**Researcher:** An aspartate sits among the hydrophobic side chains of a helical stretch in our target, the DUF1830 domain-containing protein from Synechococcus elongatus.

The target sequence is: MSFGQPSRSPFCAGQIVQCQRSLLWLLAEVIDVVSDRDRLWLRPLAVAVSQAESWQVFDCREDSQLLVPLSAFEAAEDVAAITLLSQLSEIPQASQAGRQYLRTLLRQLLVTAV

The starting nanobody is: EVQLVESGGGLVKPGGSLRLSCAASGFFAMMNYAAWFRQAPGKEREFVSAIVSKRKHHYVDSVKGRFTISRDNAKNSLYLQMNSLRAEDTAVYYCAAYHHESNSLVQIIYWGQGTLVTVSS

Predicted complex (target, then binder):
């Protein structure tokens, strides 16, 4: 049996995780868990914005990778993640609006942590 | 790079069965999700079933107990066994896979071209 279990993360590489702040919902893929620093290394996938009775989905797959607190994220529900991601095009199509919503979510995350 | 090709669709009577296959040119084992969607004429594409791991299978309520999703990593294939078929199951069925492309660091969503399932007397 291999060692390395004392700092076992609830997350693993390739897992889809989520963070919701106010009207914003970020889906991301775990690249790696930086357990000794309590951080997740994430590849953003999509940010969704709640508007009245629906969600508008923005492609974030070409945005910068994220190094974020482990505690700010949780596992995404599989069907919700799959359904939201199915609204993206096969080829990533970044947008300025999506980038701005992602930055807004990240700022709310950092402000909450201070 | 992954290319997905569906097969196994056809015309079947209500109560019949079909097995859909989705062959991948890459490795399914490296994917976060592999899923089936369907689109009936004039309707939006809807979720049918997904497999996330060996143990996590998901189904839309209307197909639970009738459809079974499975994956064979040795054959790079995803399957959908469809039993007790009904007229409302008539649709083009699409395979989808969410793949981490190692050299681009960008997750790509791959879709097949679709296979038609017609359930009719």
């Amino acid at each position: 049996m291999s060692f390395g279990q004392p700092s076992r993360s609830p997350f693993c590489a390739g897992q889809i995780v989520q963070c919701q702040r106010s009207l914003l919902w970020l889906l991301a893929e775990v690249i790696d868990v930086v357990s000794d620093r309590d951080r997740l290394w994430l590849r953003p996938l999509a940010v969704a914005v709640s508007q009245a009775e629906s969600w508008q989905v923005f492609d974030c797959r070409e945005d910068s990778q994220l190094l974020v607190p482990l505690s700010a994220f949780e596992a995404a529900e599989d069907v919700a993640a799959i359904t939201l991601l199915s609204q993206l095009s096969e080829i990533p199509q970044a947008s300025q609006a999506g980038r701005q919503y992602l930055r807004t979510l990240l700022r709310q995350l950092l402000v909450t942590a201070v | 790079e992954v290319q997905l090709v569906e097969s196994g669709g056809g015309l079947v009577k209500p109560g019949g069965s079909l097995r859909l296959s989705c062959a991948a040119s890459g490795f399914f084992a490296m994917m976060n999700y592999a899923a089936w969607f369907r689109q009936a004429p004039g309707k939006e594409r809807e979720f049918v079933s997904a497999i996330v791991s060996k143990r996590k299978h998901h189904y839309v309520d209307s197909v639970k107990g009738r459809f079974t999703i499975s994956r064979d990593n040795a054959k790079n294939s995803l399957y959908l066994q469809m039993n007790s078929l009904r007229a409302e199951d008539t649709a083009v069925y699409y395979c989808a896979a969410y793949h981490h492309e190692s050299n681009s660091l960008v997750q790509i969503i791959y879709w097949g071209q679709g296979t038609l399932v017609t359930v009719s007397s």

How do they meet?

**Modeller:** That aspartate, D78, faces the nanobody's CDR1 and CDR2. Framework residues cover the target's nearby V79, I82 and S86, while CDR3 reaches its strand residues R43 and L45 and the loop around P92. Numbering is sequential along each chain, with no antibody scheme. Every structure and effect on binding here is computed, a judgement drawn from a predicted interface and not a measurement.

**Researcher:** What does the first trial, Y98D in CDR3, do?

**Modeller:** It is expected to reduce affinity greatly. The binder's Y98 rests against L85 on the target helix, and with aspartate the complex cannot be placed reliably. A short, charged side chain is probably a poor partner for leucine. The start remains the running best.

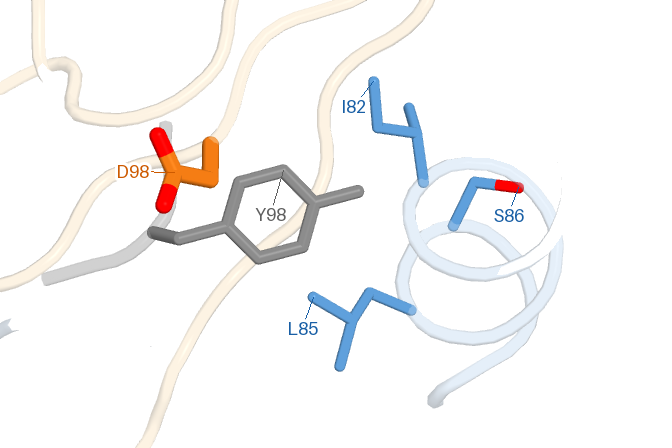
Y98D is shown with the old side chain in gray, the new one in orange and target residues I82, L85 and S86 in blue. Throughout, dashed lines are the polar contacts of just the one model drawn; some don't hold up in repeat predictions, and the text doesn't count them.

**Researcher:** And H100P, in the same loop?

**Modeller:** That substitution is predicted to be harmful. H100 lies against the target's R43 and hydrogen-bonds to it, whereas the proline variant has no dependable pose. Proline offers no side-chain hydrogen bond and restricts the backbone, and either could matter.

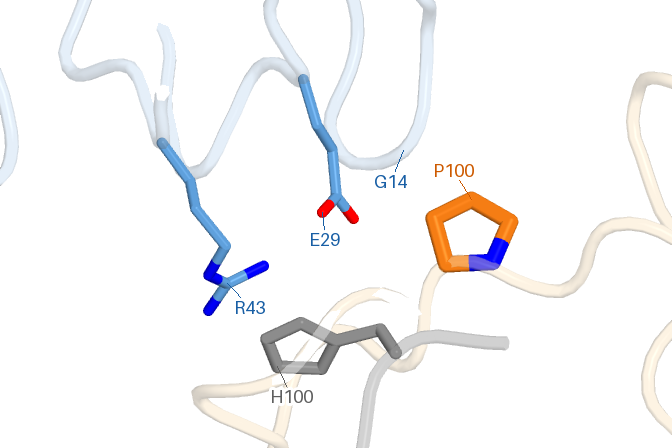
H100P appears with target residues G14, E29 and R43.

**Researcher:** How about V106K, further along CDR3?

**Modeller:** It is expected to enhance affinity, and it becomes the running best. Lysine touches the target's P92 just as valine does, while the binder's H100 loses its packing against R43. Those contacts don't explain the gain, though a positive charge may suit the neighbourhood of the target's E62.

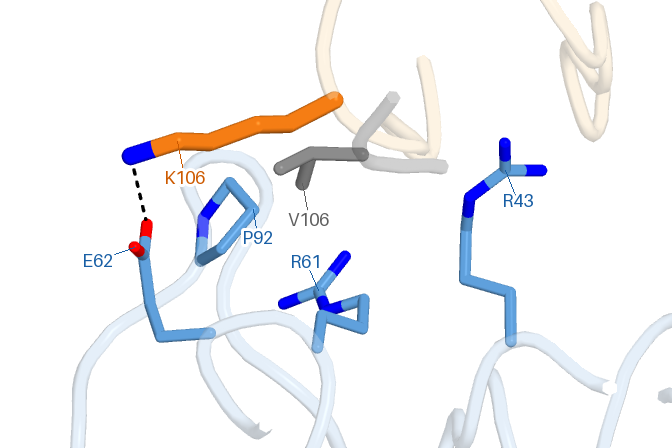
V106K is drawn with target residues R43, R61, E62 and P92.

**Researcher:** With K106 carried forward, what about Q107L next door?

**Modeller:** The prediction is that it is very harmful. In the running best, Q107 hydrogen-bonds to the target's E29, leans on R43 and bonds through its backbone to R61. The leucine variant finds no convincing placement, perhaps because it gives up the amide that serves this polar patch.

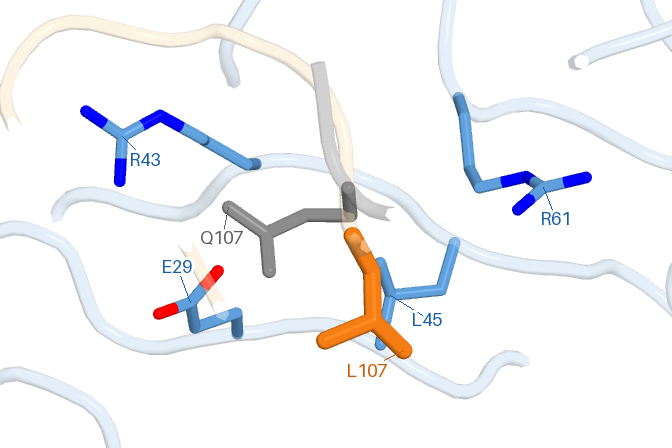
Q107L is shown among target residues E29, R43, L45 and R61.

**Researcher:** What happens with Y98L?

**Modeller:** Affinity is expected to fall sharply. Y98 now hydrogen-bonds to the target's E29 as well as contacting L45 and L85, and with leucine the pose is uncertain. Since aspartate also fares badly, I infer that neither polarity nor hydrophobicity alone replaces a long aromatic side chain with a hydroxyl tip.

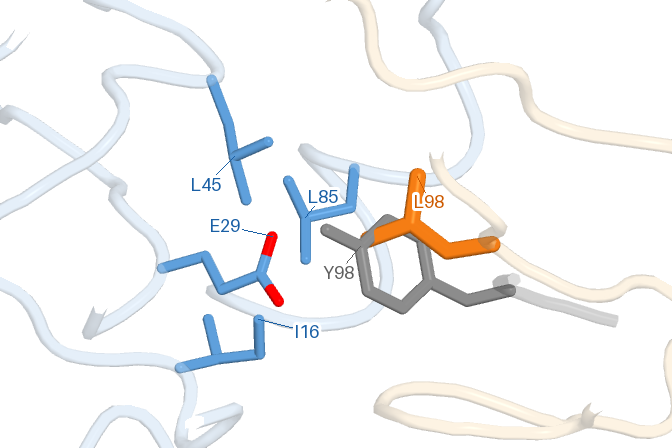
Y98L appears beside target residues I16, E29, L45 and L85.

**Researcher:** In CDR2, how does K56S fare?

**Modeller:** It is predicted to be very harmful. K56 forms a salt bridge with the target's D78, and the serine variant has no trustworthy arrangement. Serine lacks both the charge and the reach of lysine, which plausibly accounts for the loss.

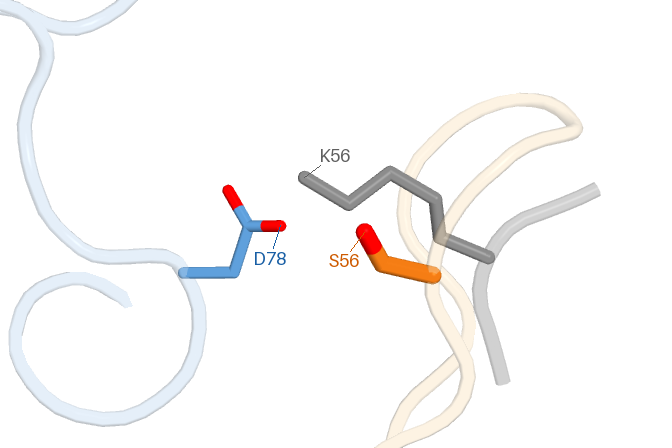
K56S is drawn with the target's D78.

**Researcher:** And Y33F in CDR1?

**Modeller:** This substitution is expected to reduce affinity greatly. Y33 nestles against the target's I16 and I82, while the variant's binding geometry is unresolved. Phenylalanine keeps the ring, so those contacts don't explain the result. The hydroxyl seems to contribute something beyond packing.

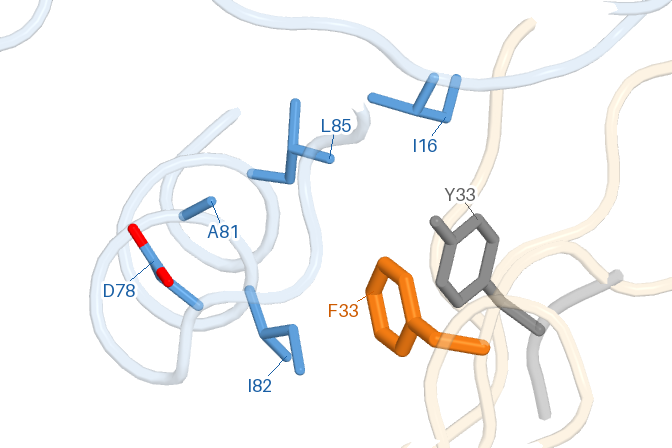
Y33F is shown with target residues I16, D78, A81, I82 and L85.

**Researcher:** What does H58S do in CDR2?

**Modeller:** A large reduction in affinity is expected. H58 hydrogen-bonds to the target's D78 and lies across D78 and V79. With serine, no clear pose emerges. Serine can hydrogen-bond, but it is probably too small to cover the same surface.

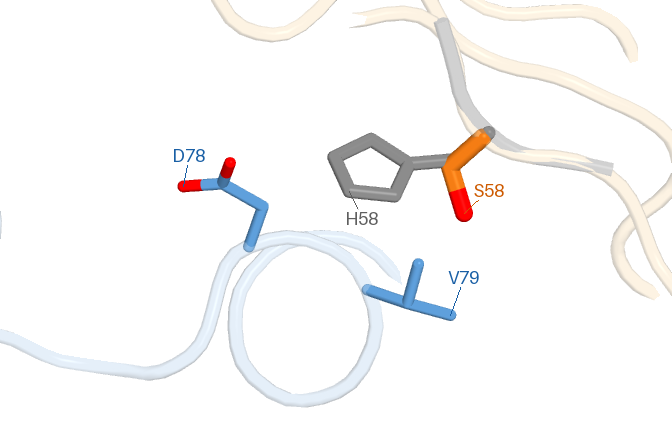
H58S, laid onto the earlier design's pose, appears with target residues D78 and V79.

**Researcher:** Suppose K56H comes together with S102R in CDR3.

**Modeller:** The pair is predicted to be very harmful. It replaces the lysine that pairs with the target's D78 and a serine that only grazes R43, leaving the complex poorly defined. Histidine is shorter than lysine and mostly neutral, and arginine might repel R43, but this trial cannot separate those effects.

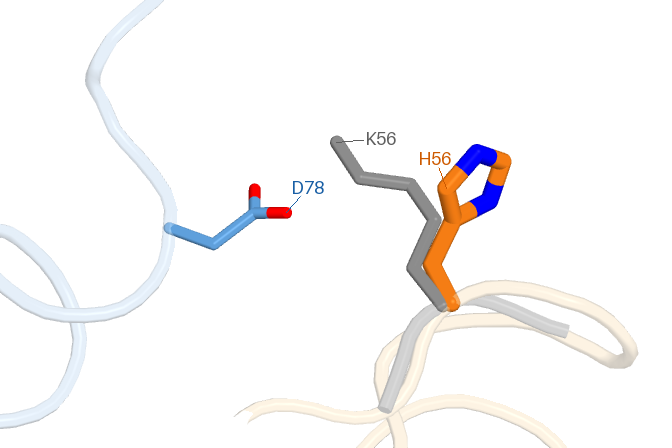
K56H, laid onto the earlier design's pose, is shown with the target's D78.

**Researcher:** What about K106Y?

**Modeller:** Tyrosine there is expected to reduce affinity. It keeps lysine's contact with the target's P92, and the binder's K56 even gains packing against D78, so the contacts leave the loss unexplained. Lysine outranks both valine and tyrosine, which suggests that its charge is useful.

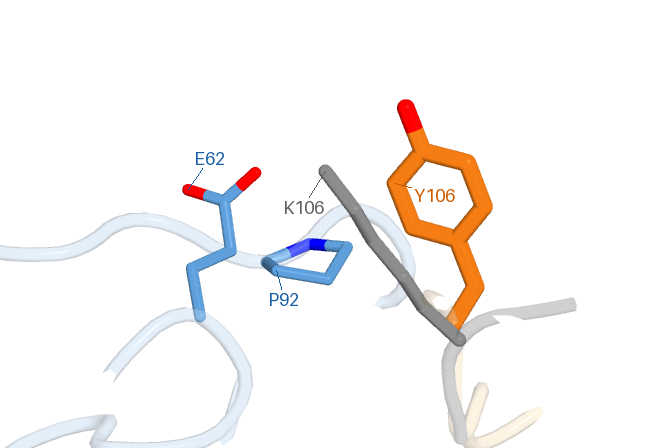
K106Y is drawn with target residues E62 and P92.

**Researcher:** And S102G with K106V?

**Modeller:** Together they are predicted to be harmful. Glycine loses serine's faint touch on the target's R43, and valine settles against R61 where lysine meets P92. The result agrees with the earlier preference for lysine over valine, although a more flexible loop from glycine may contribute.

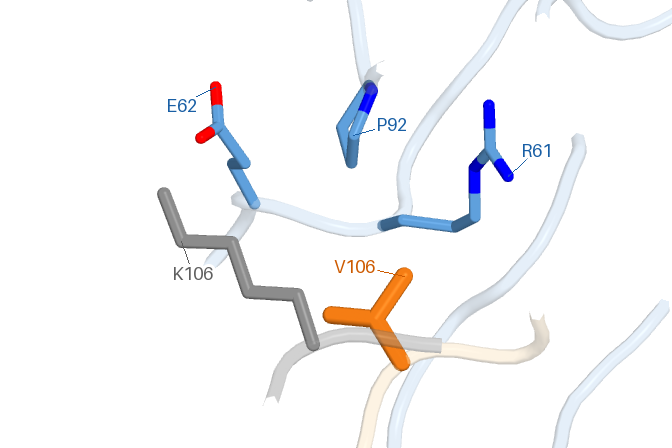
K106V appears with target residues R61, E62 and P92.

**Researcher:** How does I108L in CDR3 compare?

**Modeller:** It is expected to reduce affinity steeply. I108 only brushes the target's R61, E90 and I91, yet the leucine variant cannot be positioned with confidence. Such light contacts don't account for that. Possibly isoleucine's branch near the backbone helps shape the loop in a way leucine's does not.

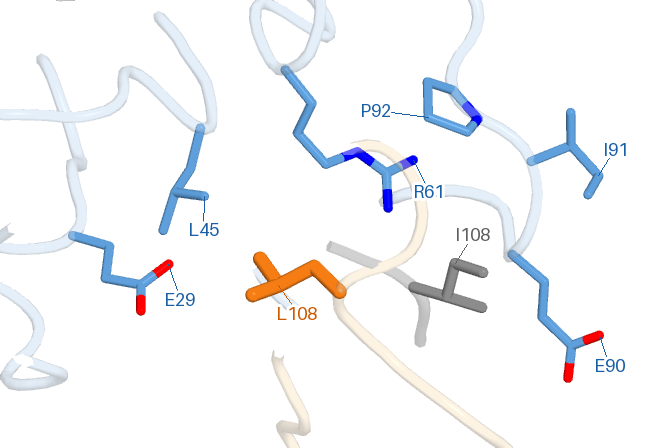
I108L is shown with target residues E29, L45, R61, E90, I91 and P92.

**Researcher:** What is the call on H58K?

**Modeller:** It is predicted to be harmful, though less so than serine. Histidine's hold on the target's D78 and V79 gives way to an uncertain pose. Attraction between lysine and D78 might compensate in part, without reproducing the fit of the ring.

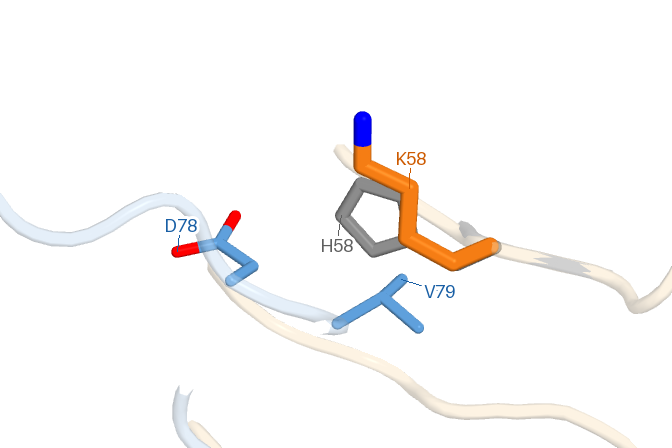
H58K, laid onto the earlier design's pose, is drawn with target residues D78 and V79.

**Researcher:** And A50I in CDR2, combined with K106I?

**Modeller:** Reduced affinity is expected. In the running best, A50 just reaches the target's I82 and K106 meets P92, but the variant gives no reliable contacts to compare. Isoleucine could crowd the helix at position 50, and it removes the charge at 106. Neither can be singled out.

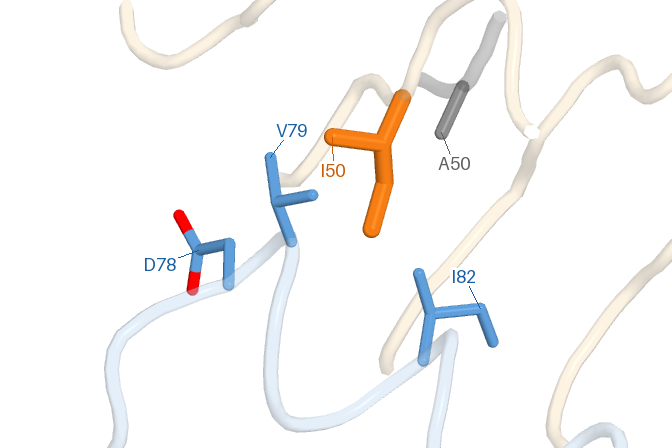
A50I appears with target residues D78, V79 and I82.

**Researcher:** What if H58N and H100A come together?

**Modeller:** That combination is predicted to be very harmful. H58 engages the target's D78 and V79, while H100 in this design lies against G14 and E29 and hydrogen-bonds to E29. The variant has no settled pose. Losing rings in separate polar patches may be the cause, with each one's share unknown.

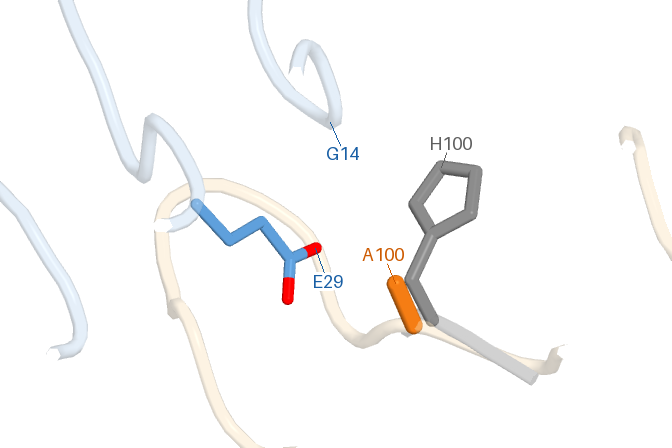
H100A, laid onto the earlier design's pose, is shown with target residues G14 and E29.

**Researcher:** And H100Q alone?

**Modeller:** It is expected to reduce affinity greatly. Glutamine could in principle inherit the hydrogen bond to the target's E29, but the predicted complex is too doubtful to show that. Taken with proline, this suggests that histidine's flat shape against G14 and E29 matters alongside its polarity.

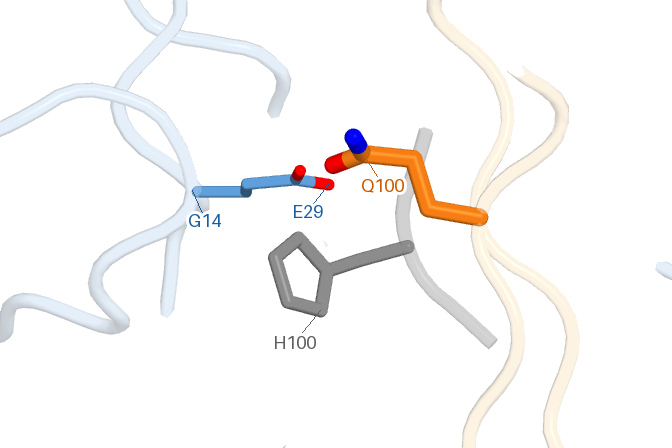
H100Q, laid onto the earlier design's pose, appears with target residues G14 and E29.

**Researcher:** How does H58W fare?

**Modeller:** Tryptophan is predicted to be very harmful here, and it yields no credible placement. Its larger ring system may not fit where histidine meets the target's D78 and V79. With serine and lysine also losing ground, the position seems to need a compact ring that can hydrogen-bond.

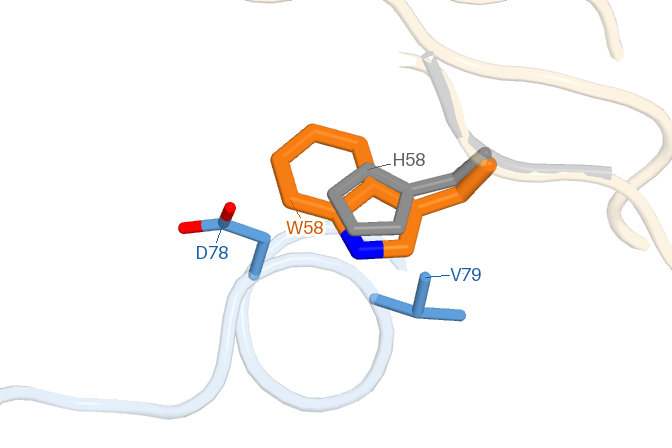
H58W, laid onto the earlier design's pose, is shown with target residues D78 and V79.

**Researcher:** What about S53L in CDR2 with I108W in CDR3?

**Modeller:** The pair is predicted to be helpful, and both join K106 in the running best. S53 has no consistent partner, whereas L53 reaches the target's C12 and Q15. W108 trades isoleucine's glancing contacts for packing against P92, and aromatic rings often sit well on proline. Elsewhere, the binder's Y33 gains a hydrogen bond to the target's I16 backbone, and H100 regains packing against R43. Extra buried surface probably helps, but neither substitution can take the credit alone.

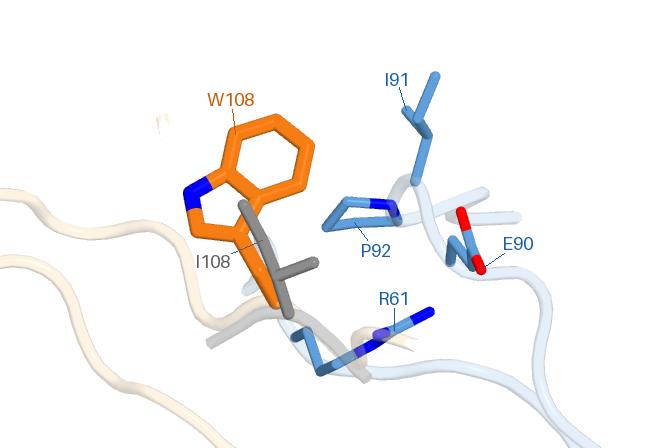
I108W is drawn with target residues R61, E90, I91 and P92.

**Researcher:** On that design, what does Q107L do?

**Modeller:** Here it is expected to enhance affinity greatly, and it is kept. Q107 contacts the target's R43 and L45. Leucine leaves R43 but retains L45, a good hydrophobic match, and the backbone hydrogen bond to R61. The binder's Y98 lets go of the target's E29 and L45 to lie against I82 and hydrogen-bond to its backbone, and the binder's F47 also gains contact with I82.

When this same substitution was predicted to be very harmful, Q107 had a hydrogen bond to E29. After S53L and I108W that bond is already absent, so leucine may now cost little while letting its neighbours settle onto the helix.

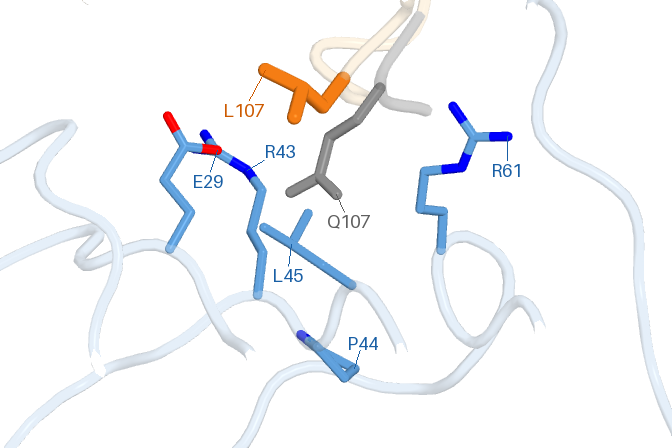
Q107L appears with target residues E29, R43, P44, L45 and R61.

**Researcher:** Which design is best overall?

**Modeller:** The one carrying S53L, V106K, Q107L and I108W. Its interface is confidently modelled, and its predicted binding is far better than that of the start.

Its sequence is: EVQLVESGGGLVKPGGSLRLSCAASGFFAMMNYAAWFRQAPGKEREFVSAIVLKRKHHYVDSVKGRFTISRDNAKNSLYLQMNSLRAEDTAVYYCAAYHHESNSLKLWIYWGQGTLVTVSS

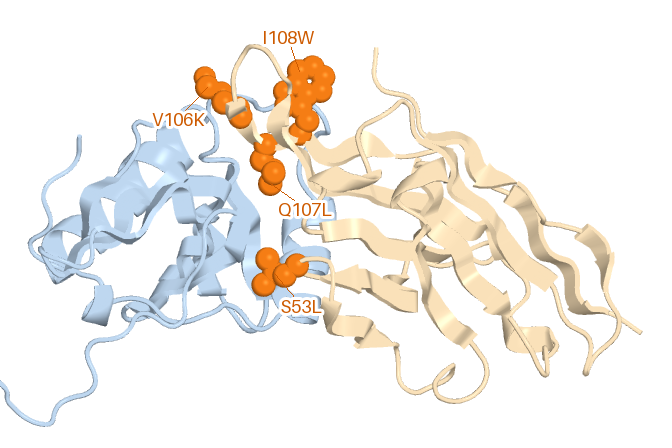
The whole final complex has the target in pale blue, the binder in pale orange and the side chains that differ from the start as orange spheres.

**Researcher:** So what does this target want from a binder?

**Modeller:** At the target's D78, the predictions favor a long positive side chain, K56, and a compact hydrogen-bonding ring, H58. Along the helix from V79 to S86, they favor aromatic cover from the binder's Y33 and Y98, whose hydroxyls can bond to the target backbone. The framework's F37, F47 and W111 add to that cover, though no trial varies them.

In CDR3, they favor H100 bonding to the target's E29 and R43, and K106, which forms a salt bridge with E62 in the final model. Hydrophobic side chains complete the interface, with the binder's L107 against L45, W108 against I91 and P92, and CDR2's L53 against Q15.

They argue against replacing the tyrosines at binder positions 33 and 98 or the histidines at 58 and 100, removing the charge at 56 or 106, and putting leucine at 108. Leucine at 107 is favored only in the design that already has L53 and W108, so those side chains are best carried together.